User: The target is a DUF771 domain-containing protein from Vagococcus, possibly a single domain of it: MDLQKQFENLINESVDKRVADIEAKIVKPWVLMRDISGNLEKEARWITKHFCTTHFINLGLVKKIGGEWHFLNPEFLNYIHDVWWKEQK

The starting binder is a nanobody: QVQLVESGGGLVQAGGSLRLSCGASGTISDSTLLGWYRQASGKQRELVASILSPDSTYYADSVKGRFTISRDNAKNTVYLQMNSLKPEDTAVYYCKAYNLRVRGGGEYWGQGTQVTVSS

Backbone model:
Amino acid sequence: MDLQKQFENLINESVDKRVADIEAKIVKPWVLMRDISGNLEKEARWITKHFCTTHFINLGLVKKIGGEWHFLNPEFLNYIHDVWWKEQK
Amino acid sequence: QVQLVESGGGLVQAGGSLRLSCGASGTISDSTLLGWYRQASGKQRELVASILSPDSTYYADSVKGRFTISRDNAKNTVYLQMNSLKPEDTAVYYCKAYNLRVRGGGEYWGQGTQVTVSS
């Protein structure tokens, strides 16, 4: 059995975890509609209709400042991917 | 990594009150979304209330004005104060935790506590 390959996989997984932790620490706390629209591959009207709602605003995931929608990063996208999709009918 | 235990359920007459508690073991942070869900017999589980911070709460329309969610970070506990209870509130109530800072980290559920409201 190839113990060297198993050891290399363990090291690579540890490195990947550390890189992800570092990138999370430098992520900007708020992003704008263009960033969300690009990430979700949806038009701004679709995002406004589904996510710029009292639910998201009351939870602090979305807010409107100076006429522009701001999205809490990375919490907003994490909520959409891991929670919101599961709760849709 | 997080274990949730609900308590405070029971039988109560319509118009009465109950306070549910959900104690958490493990790490709960300012980025942890805590919520109460309920499931009546034969129905889908539905969100009742959620809290991220004292000023960041959500309530389903069916409970707004009657239920209050709160959290005590020192005790690692989330509460649901349920007033003016109706027979329609009869359900198993579940506590849920989700860390908003971790994608794919999973959600954690309690085992549930039964609330029965008699007419």
């Amino acid at each position: 059995m190839d113990l060297q390959k198993q050891f290399e996989n363990l090291i690579n997984e540890s490195v990947d975890k550390r890189v992800a932790d570092i990138e999370a620490k430098i992520v900007k706390p708020w992003v704008l509609m263009r960033d969300i629209s690009g990430n979700l591959e949806k038009e701004a009207r679709w995002i406004t209709k589904h996510f710029c709602t009292t639910h998201f605003i009351n939870l602090g995931l979305v807010k409107k400042i100076g006429g522009e929608w701001h999205f809490l990063n990375p919490e907003f996208l994490n909520y959409i991917h891991d929670v919101w999709w599961k709760e849709q009918k | 990594q997080v274990q949730l235990v609900e308590s405070g359920g029971g039988l109560v007459q319509a118009g009465g009150s109950l306070r549910l508690s959900c104690g958490a073991s493990g790490t709960i942070s300012d980025s942890t979304l805590l919520g109460w869900y309920r499931q009546a017999s034969g129905k889908q589980r539905e969100l009742v209330a959620s809290i991220l911070s004292p000023d960041s709460t959500y309530y389903a329309d069916s409970v707004k004005g009657r239920f209050t969610i709160s959290r005590d970070n020192a005790k690692n506990t989330v509460y649901l104060q349920m007033n003016s209870l109706k027979p329609e509130d009869t359900a198993v109530y579940y506590c849920k935790a989700y860390n908003l800072r971790v994608r794919g980290g999973g959600e954690y559920w309690g085992q549930g506590t039964q609330v029965t409201v008699s007419s």

How does it sit?

Reply: All structures and binding verdicts here are computational predictions, untested by experiment. Numbering runs sequentially along each chain, without an antibody scheme.

The nanobody covers a mostly helical surface. Its CDR3 residues Y98, L100, R101, R103 and G104 engage target P74, E75, N78, Y79, H81, D82 and V83. CDR2 meets target H55, N58 and L59, while L33 in CDR1 rests on target L59 and Y79. Binder Y37 and K96 reach target E87.

User: In CDR2, T57 makes a backbone hydrogen bond with target N58; in CDR3, G105 grazes target D82. Does T57->A + G105->S tighten or loosen binding?

Reply: It tightens it, by prediction, and becomes the incumbent. A57 keeps the bond, which needs no side chain, and S105 still only grazes D82. Binder R101 stops packing against target E75. These contacts do not explain the gain.

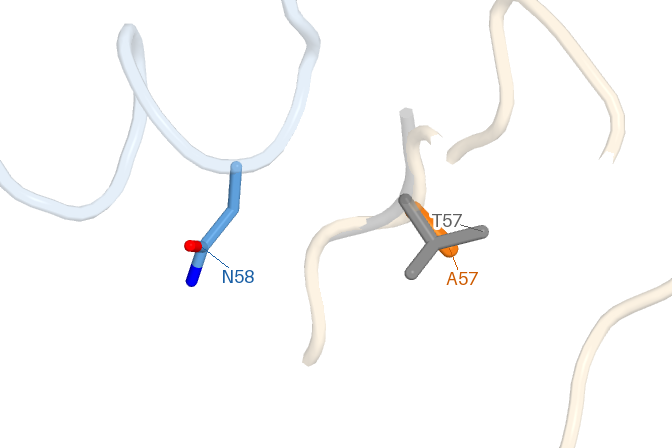
T57->A near target N58, with the old binder laid onto the new pose; old side chains are gray, new ones orange and target residues blue. Each close-up shows one of several predicted models, with close polar atoms joined by dashes; the text follows the consensus of the predictions, so the two can differ.

User: In CDR2, L52 brushes target L59, L61 and L72, and S56 rests on L59. Is L52->V + S56->V favourable or unfavourable?

Reply: Strongly unfavourable in the prediction, with no reliable placement of the binder. Valine branches close to the backbone and may fit poorly beside these leucines, but either substitution could be responsible.

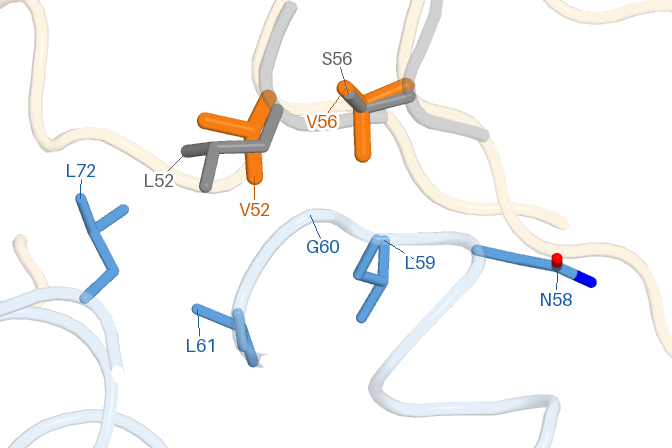
L52->V + S56->V laid onto the earlier pose, near target L59, L61 and L72.

User: L33 lies against target Y79. L100 lies against target E75 and Y79, its backbone hydrogen-bonding to N78. Does L33->D + L100->F make the binder stickier?

Reply: No, it is predicted to be far less sticky, and no convincing complex forms. Aspartate would put charge against a hydrophobic patch, and phenylalanine may be too bulky. Their effects cannot be separated.

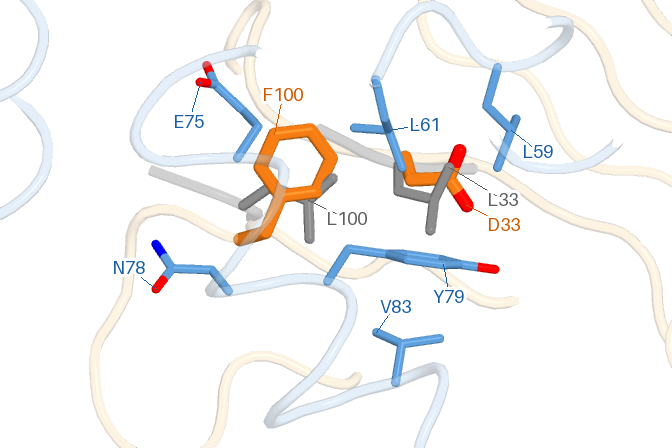
L33->D + L100->F laid onto the earlier pose, near target L59, E75 and Y79.

User: S50 in CDR2 skims target L59, and V102 in CDR3 skims target N78 and D82. Would S50->R + V102->M hurt the grip?

Reply: Yes, it is expected to weaken binding. R50 packs against target L59 and Y79, hydrogen-bonds to Y79 and forms a salt bridge with E87, yet binder Y37 loses its packing on E87. M102 stays peripheral. The arginine may crowd the interface, so added contacts need not help.

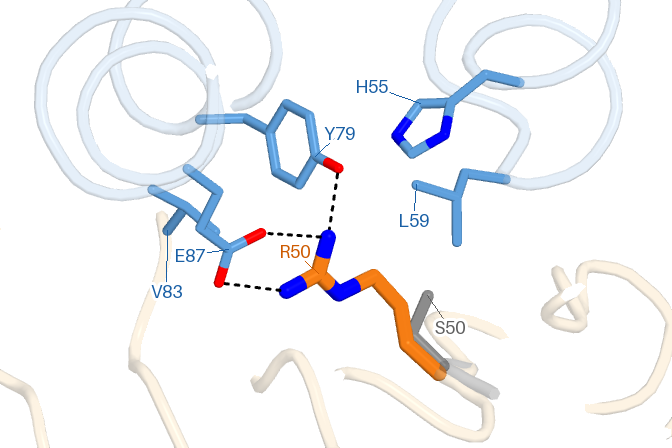
S50->R among target L59, Y79 and E87.

User: R101 touches target E23 and P74 and forms a salt bridge with E75, while S50 has its light contact with L59. Does S50->T + R101->A improve on the incumbent?

Reply: No, predicted binding is on a par, so the incumbent stays. T50 settles against L59, while A101 only brushes target P74 and N78. Either the salt bridge contributes little or threonine offsets its loss.

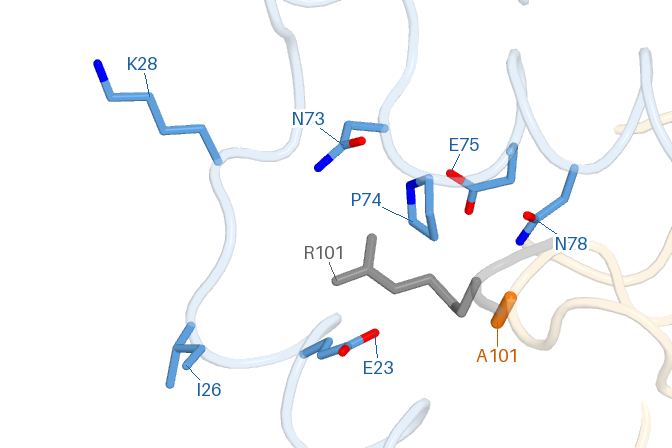
R101->A near target E23, P74 and E75.

User: In CDR1, S29 has no lasting target contact, while S31 touches and hydrogen-bonds to target E75. With S29->N + S31->N, is binding tightened or loosened?

Reply: Tightened, going by the model, and this becomes the incumbent. N29 remains clear of the target and N31 hardly reaches E75. Elsewhere, binder L33 gains target L59, Y58 gains target T54, and Y98 bonds to the backbone of target N78, although A57 loses its backbone bond. A small reseating may explain the improvement.

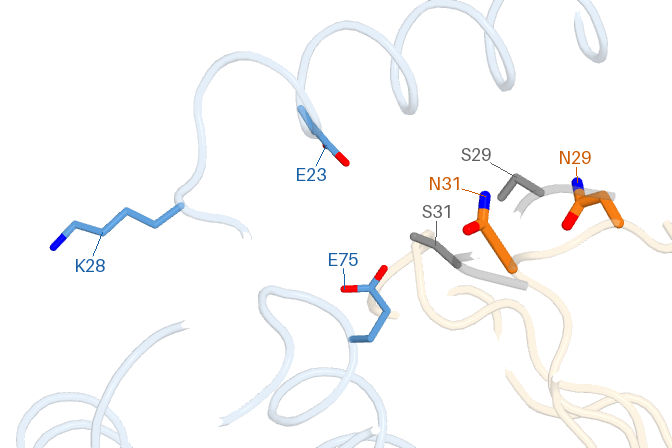
S29->N + S31->N near target E23, K28 and E75.

User: D55 in CDR2 makes no consistent target contact. Is D55->F favourable or unfavourable?

Reply: Neither; it is predicted to be neutral and is not kept. F55 just grazes target N58. Binder A57 regains its backbone bond while Y58 loses target T54. The ring probably sits too far out to bury much surface.

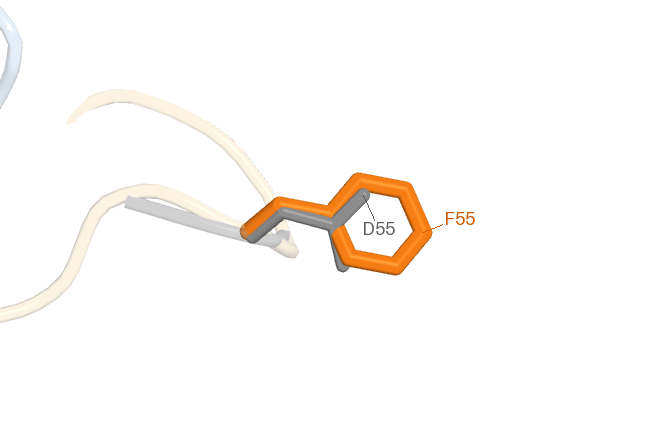
D55->F, with no target residue close enough to draw.

User: L100 rests on target E75 and Y79. R103 lies along target N78 and H81, hydrogen-bonding to N78. Does L100->V + R103->V make the binder stickier?

Reply: No, far less sticky by prediction, without a dependable pose. Both side chains shorten, and valine cannot supply arginine's hydrogen bonds, so CDR3 may lose its hold on this helix.

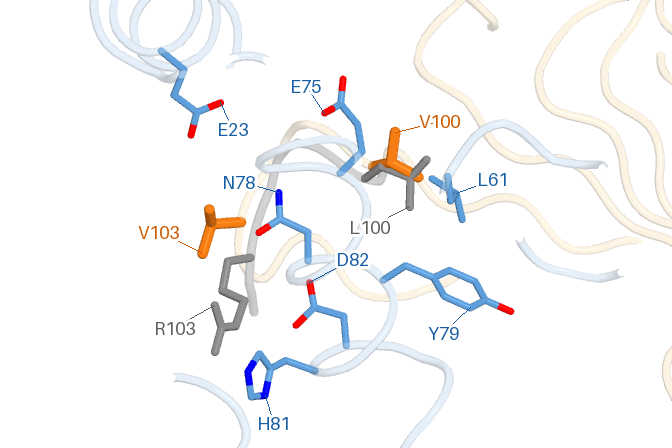
L100->V + R103->V near target E75, N78, Y79 and H81.

User: E107 in CDR3 packs against target V83 and lies close to target E87. Would E107->P hurt the grip?

Reply: No, it is predicted to improve it greatly, making this the incumbent. P107 keeps the V83 contact, though binder R103 loses its hydrogen bond to target N78. Removing a negative charge beside E87 probably relieves repulsion, and proline may also steady the loop.

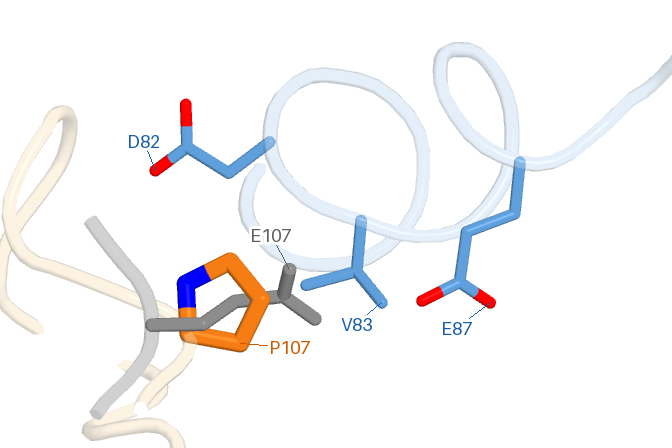
E107->P beside target D82, V83 and E87.

User: L100 still touches target E75 and Y79, and G104's backbone bonds to target D82. Does L100->I + G104->Y improve on the incumbent?

Reply: No, computed binding declines. The backbone bonds to target N78 and D82 survive, but I100 packs only against E75, and Y104 adds nothing. Losing Y79 suggests that leucine's shape matters, although replacing glycine could also strain the loop.

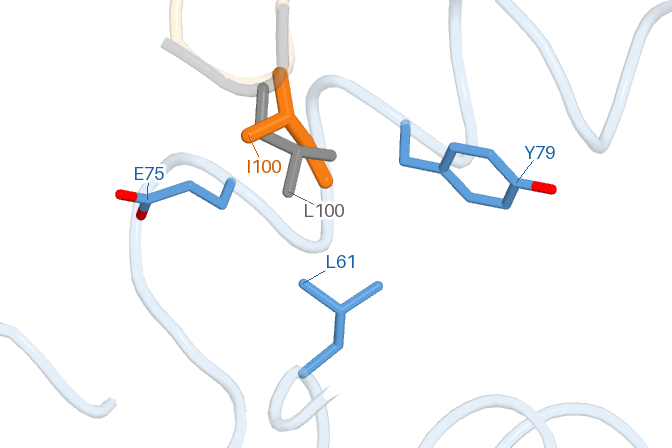
L100->I near target L61, E75 and Y79.

User: S50 now lightly touches target H55 and L59. With S50->M alone, is binding tightened or loosened?

Reply: Greatly loosened, according to the prediction. The binder adopts a different pose, with M50 against target N78, Y79, D82 and V83. Considering the arginine and threonine designs too, the original arrangement seems to have room only for a small residue here.

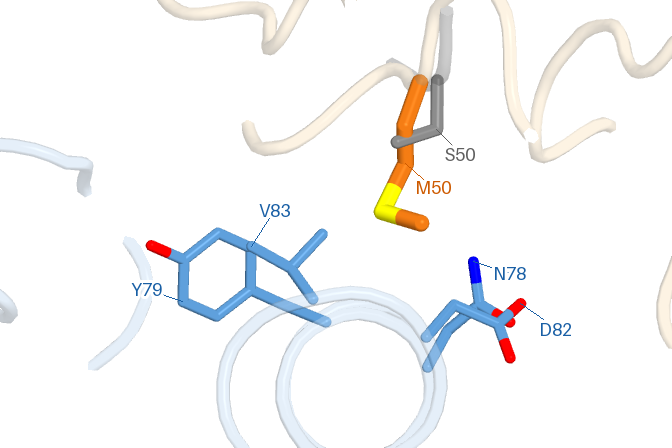
S50->M near target N78, Y79, D82 and V83, with the old binder laid onto the new pose.

User: N31 grazes target E75, and S105 grazes target D82. Is restoring the starting residues, N31->S + S105->G, favourable or unfavourable?

Reply: Strongly unfavourable, as modelled. S31 regains its hydrogen bond to E75, R101 gains a backbone bond to target N78, and G105 loses contact. Meanwhile, framework L47 leaves target H55, Y58 leaves target T54, and K96 loses its salt bridge with target E87. Glycine may make CDR3 too flexible, though it is not changed alone.

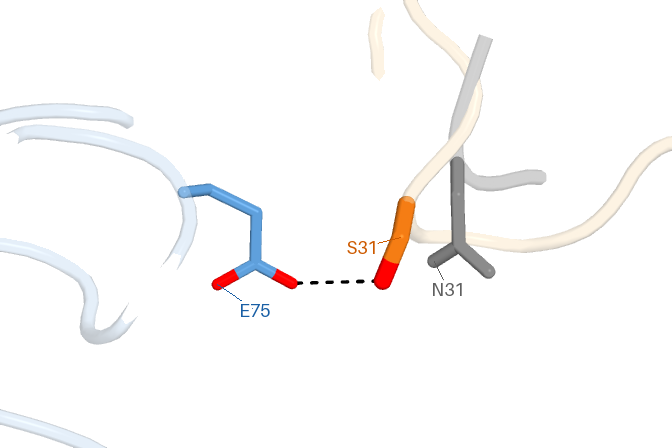
N31->S beside target E75.

User: R103 now lies along target N78, H81 and D82, forming a salt bridge with D82, and L100 rests on target E75 and Y79. Does L100->Y + R103->K make the binder stickier?

Reply: No, predicted binding is far weaker, and no trustworthy pose emerges. Tyrosine may overfill leucine's site, while lysine keeps the charge but lacks arginine's flat, hydrogen-bonding end. Either could account for it.

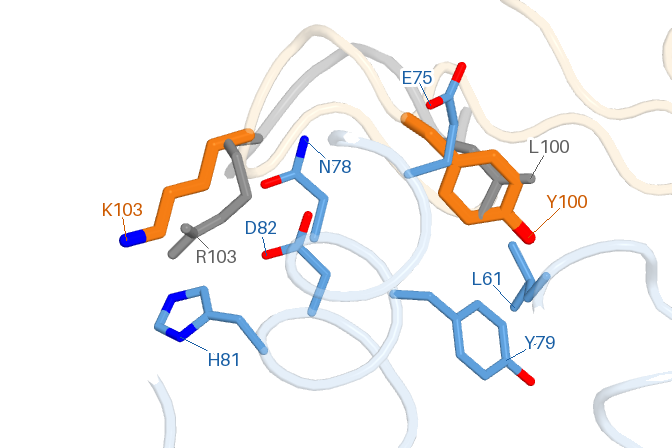
L100->Y + R103->K near target E75, Y79, H81 and D82.

User: Y58 in CDR2 covers target T54, H55 and L59, while V102 skims target N78 and D82. Would Y58->F + V102->L hurt the grip?

Reply: No, binding is expected to hold steady, and the incumbent stays. F58 covers the same residues, and L102 only brushes D82. The hydroxyl at position 58 appears dispensable.

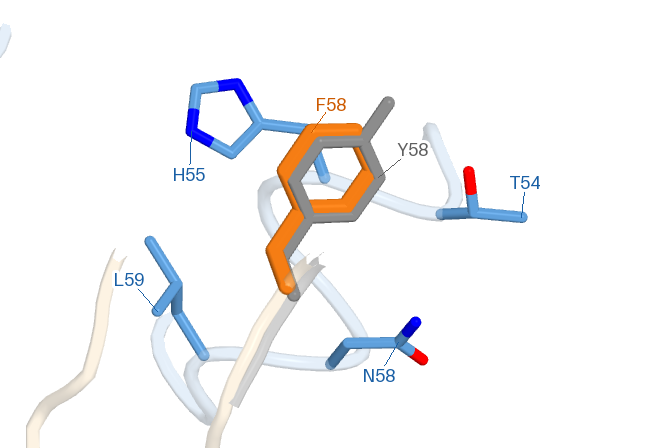
Y58->F against target T54, H55 and L59.

User: Y58 has those same contacts, and P107 rests on target V83. Does Y58->T + P107->K improve on the incumbent?

Reply: No, predicted binding declines sharply. T58 keeps target H55 and L59 but loses T54, and K107 has no lasting contact. Binder R103 regains its bond to target N78, but L47 leaves H55, K96 loses target E87, and Y98 loses its bond to N78's backbone. Both rings may help seat the binder, and positive charge near E87 does not rescue this pair.

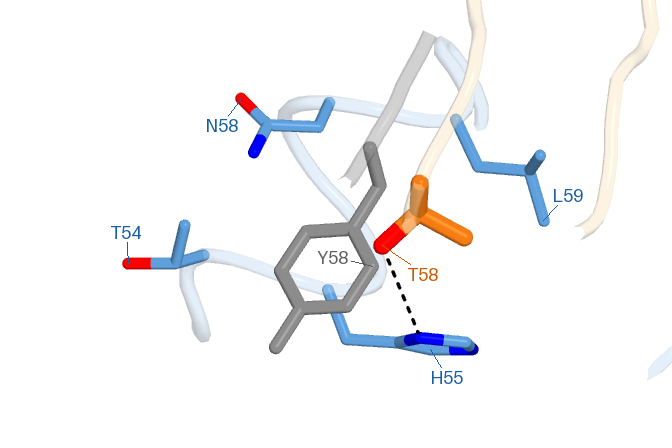
Y58->T near target T54, H55 and L59.

User: N29 stays clear of the target, and N31 hardly reaches target E75. With N29->T + N31->S, is binding tightened or loosened?

Reply: Seemingly neither in the prediction, so it is not kept. Neither new residue makes steady contact, and binder R101 loses its packing on target P74. The asparagines look replaceable, which points toward S105->G as the likelier cause of the earlier reversion's decline.

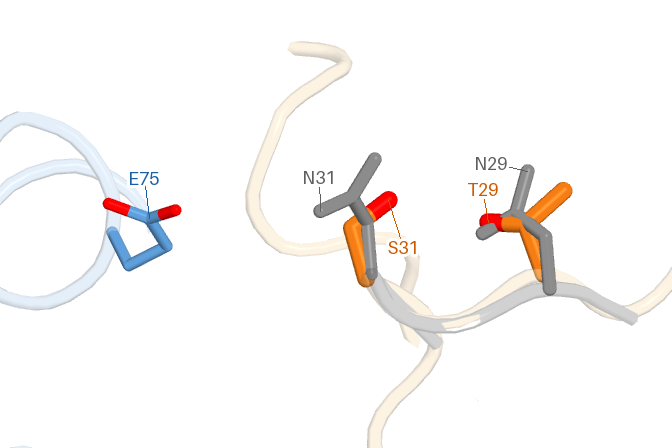
N29->T + N31->S near target E75.

User: N31 skims target E75, while R103 spans target N78, H81 and D82. Is N31->K + R103->G favourable or unfavourable?

Reply: The prediction is strongly unfavourable. K31 forms a salt bridge with E75, but G103 only grazes N78 and D82. The new charge pair probably cannot replace arginine's packing and its salt bridge with D82.

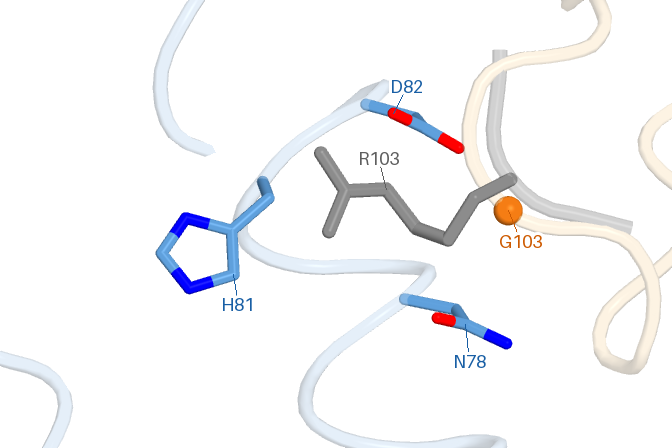
R103->G near target N78, H81 and D82.

User: Y58 covers target T54, H55 and L59, and L100 meets target E75 and Y79. Does Y58->F + L100->F make the binder stickier?

Reply: No, it is modelled as far less sticky, with no credible docking. Since F58 is tolerated alongside L102, F100 is the likelier culprit, perhaps too bulky beside Y79.

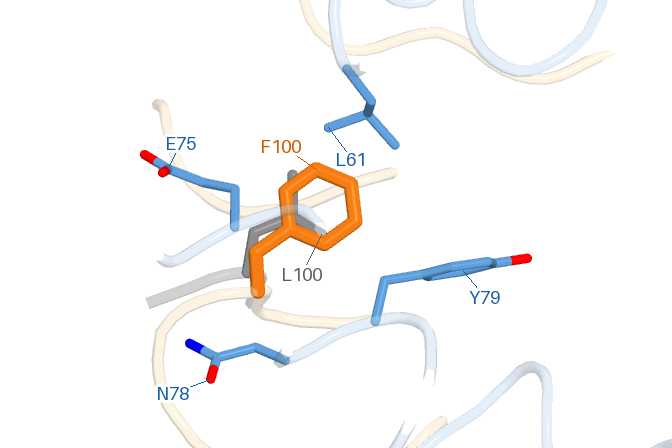
L100->F laid onto the earlier pose, near target E75, N78 and Y79.

User: Which design is best overall?

Reply: The incumbent carrying S29->N + S31->N + T57->A + G105->S + E107->P. Its modelled interface is confident, and its predicted binding is far better than at the start.

Its sequence is: QVQLVESGGGLVQAGGSLRLSCGASGTINDNTLLGWYRQASGKQRELVASILSPDSAYYADSVKGRFTISRDNAKNTVYLQMNSLKPEDTAVYYCKAYNLRVRGSGPYWGQGTQVTVSS

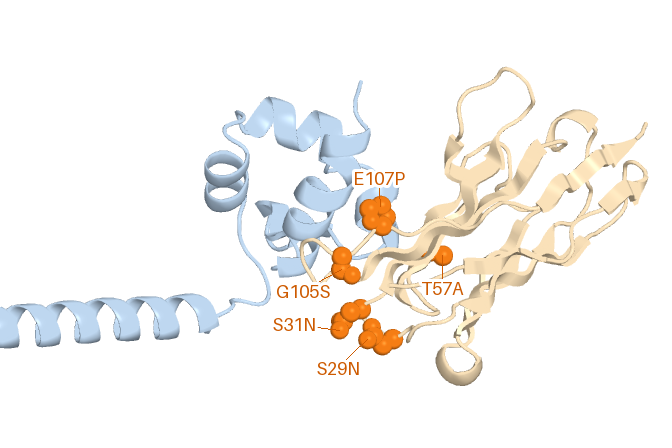
The final complex, with the target pale blue, the binder pale orange and side chains that differ from the start as orange spheres.

User: What does this target want from a binder?

Reply: The predictions favour a CDR3 fitted closely to the target surface from E75 to E87. Binder Y98 packs on N78, Y79, D82 and V83 and adds hydrogen bonds, G104's backbone bonds to D82, and K96 pairs with E87. Leucine is favoured at binder position 100, against Y79, and arginine at 103, against D82. Every design replacing either fares worse, though always with another substitution present. Proline at 107, against target V83, gives the clearest single gain, and serine looks preferable to glycine at 105.

Around target H55 and L59, the predictions favour an aromatic ring at binder position 58 and a small residue at 50, with L33, L47, L52 and S56 retained. Binder positions 29, 31, 55, 101 and 102 appear more forgiving. They argue against negative charge near target E87, long side chains at binder position 50, aromatic or beta-branched residues at 100, and trading close packing for a new salt bridge.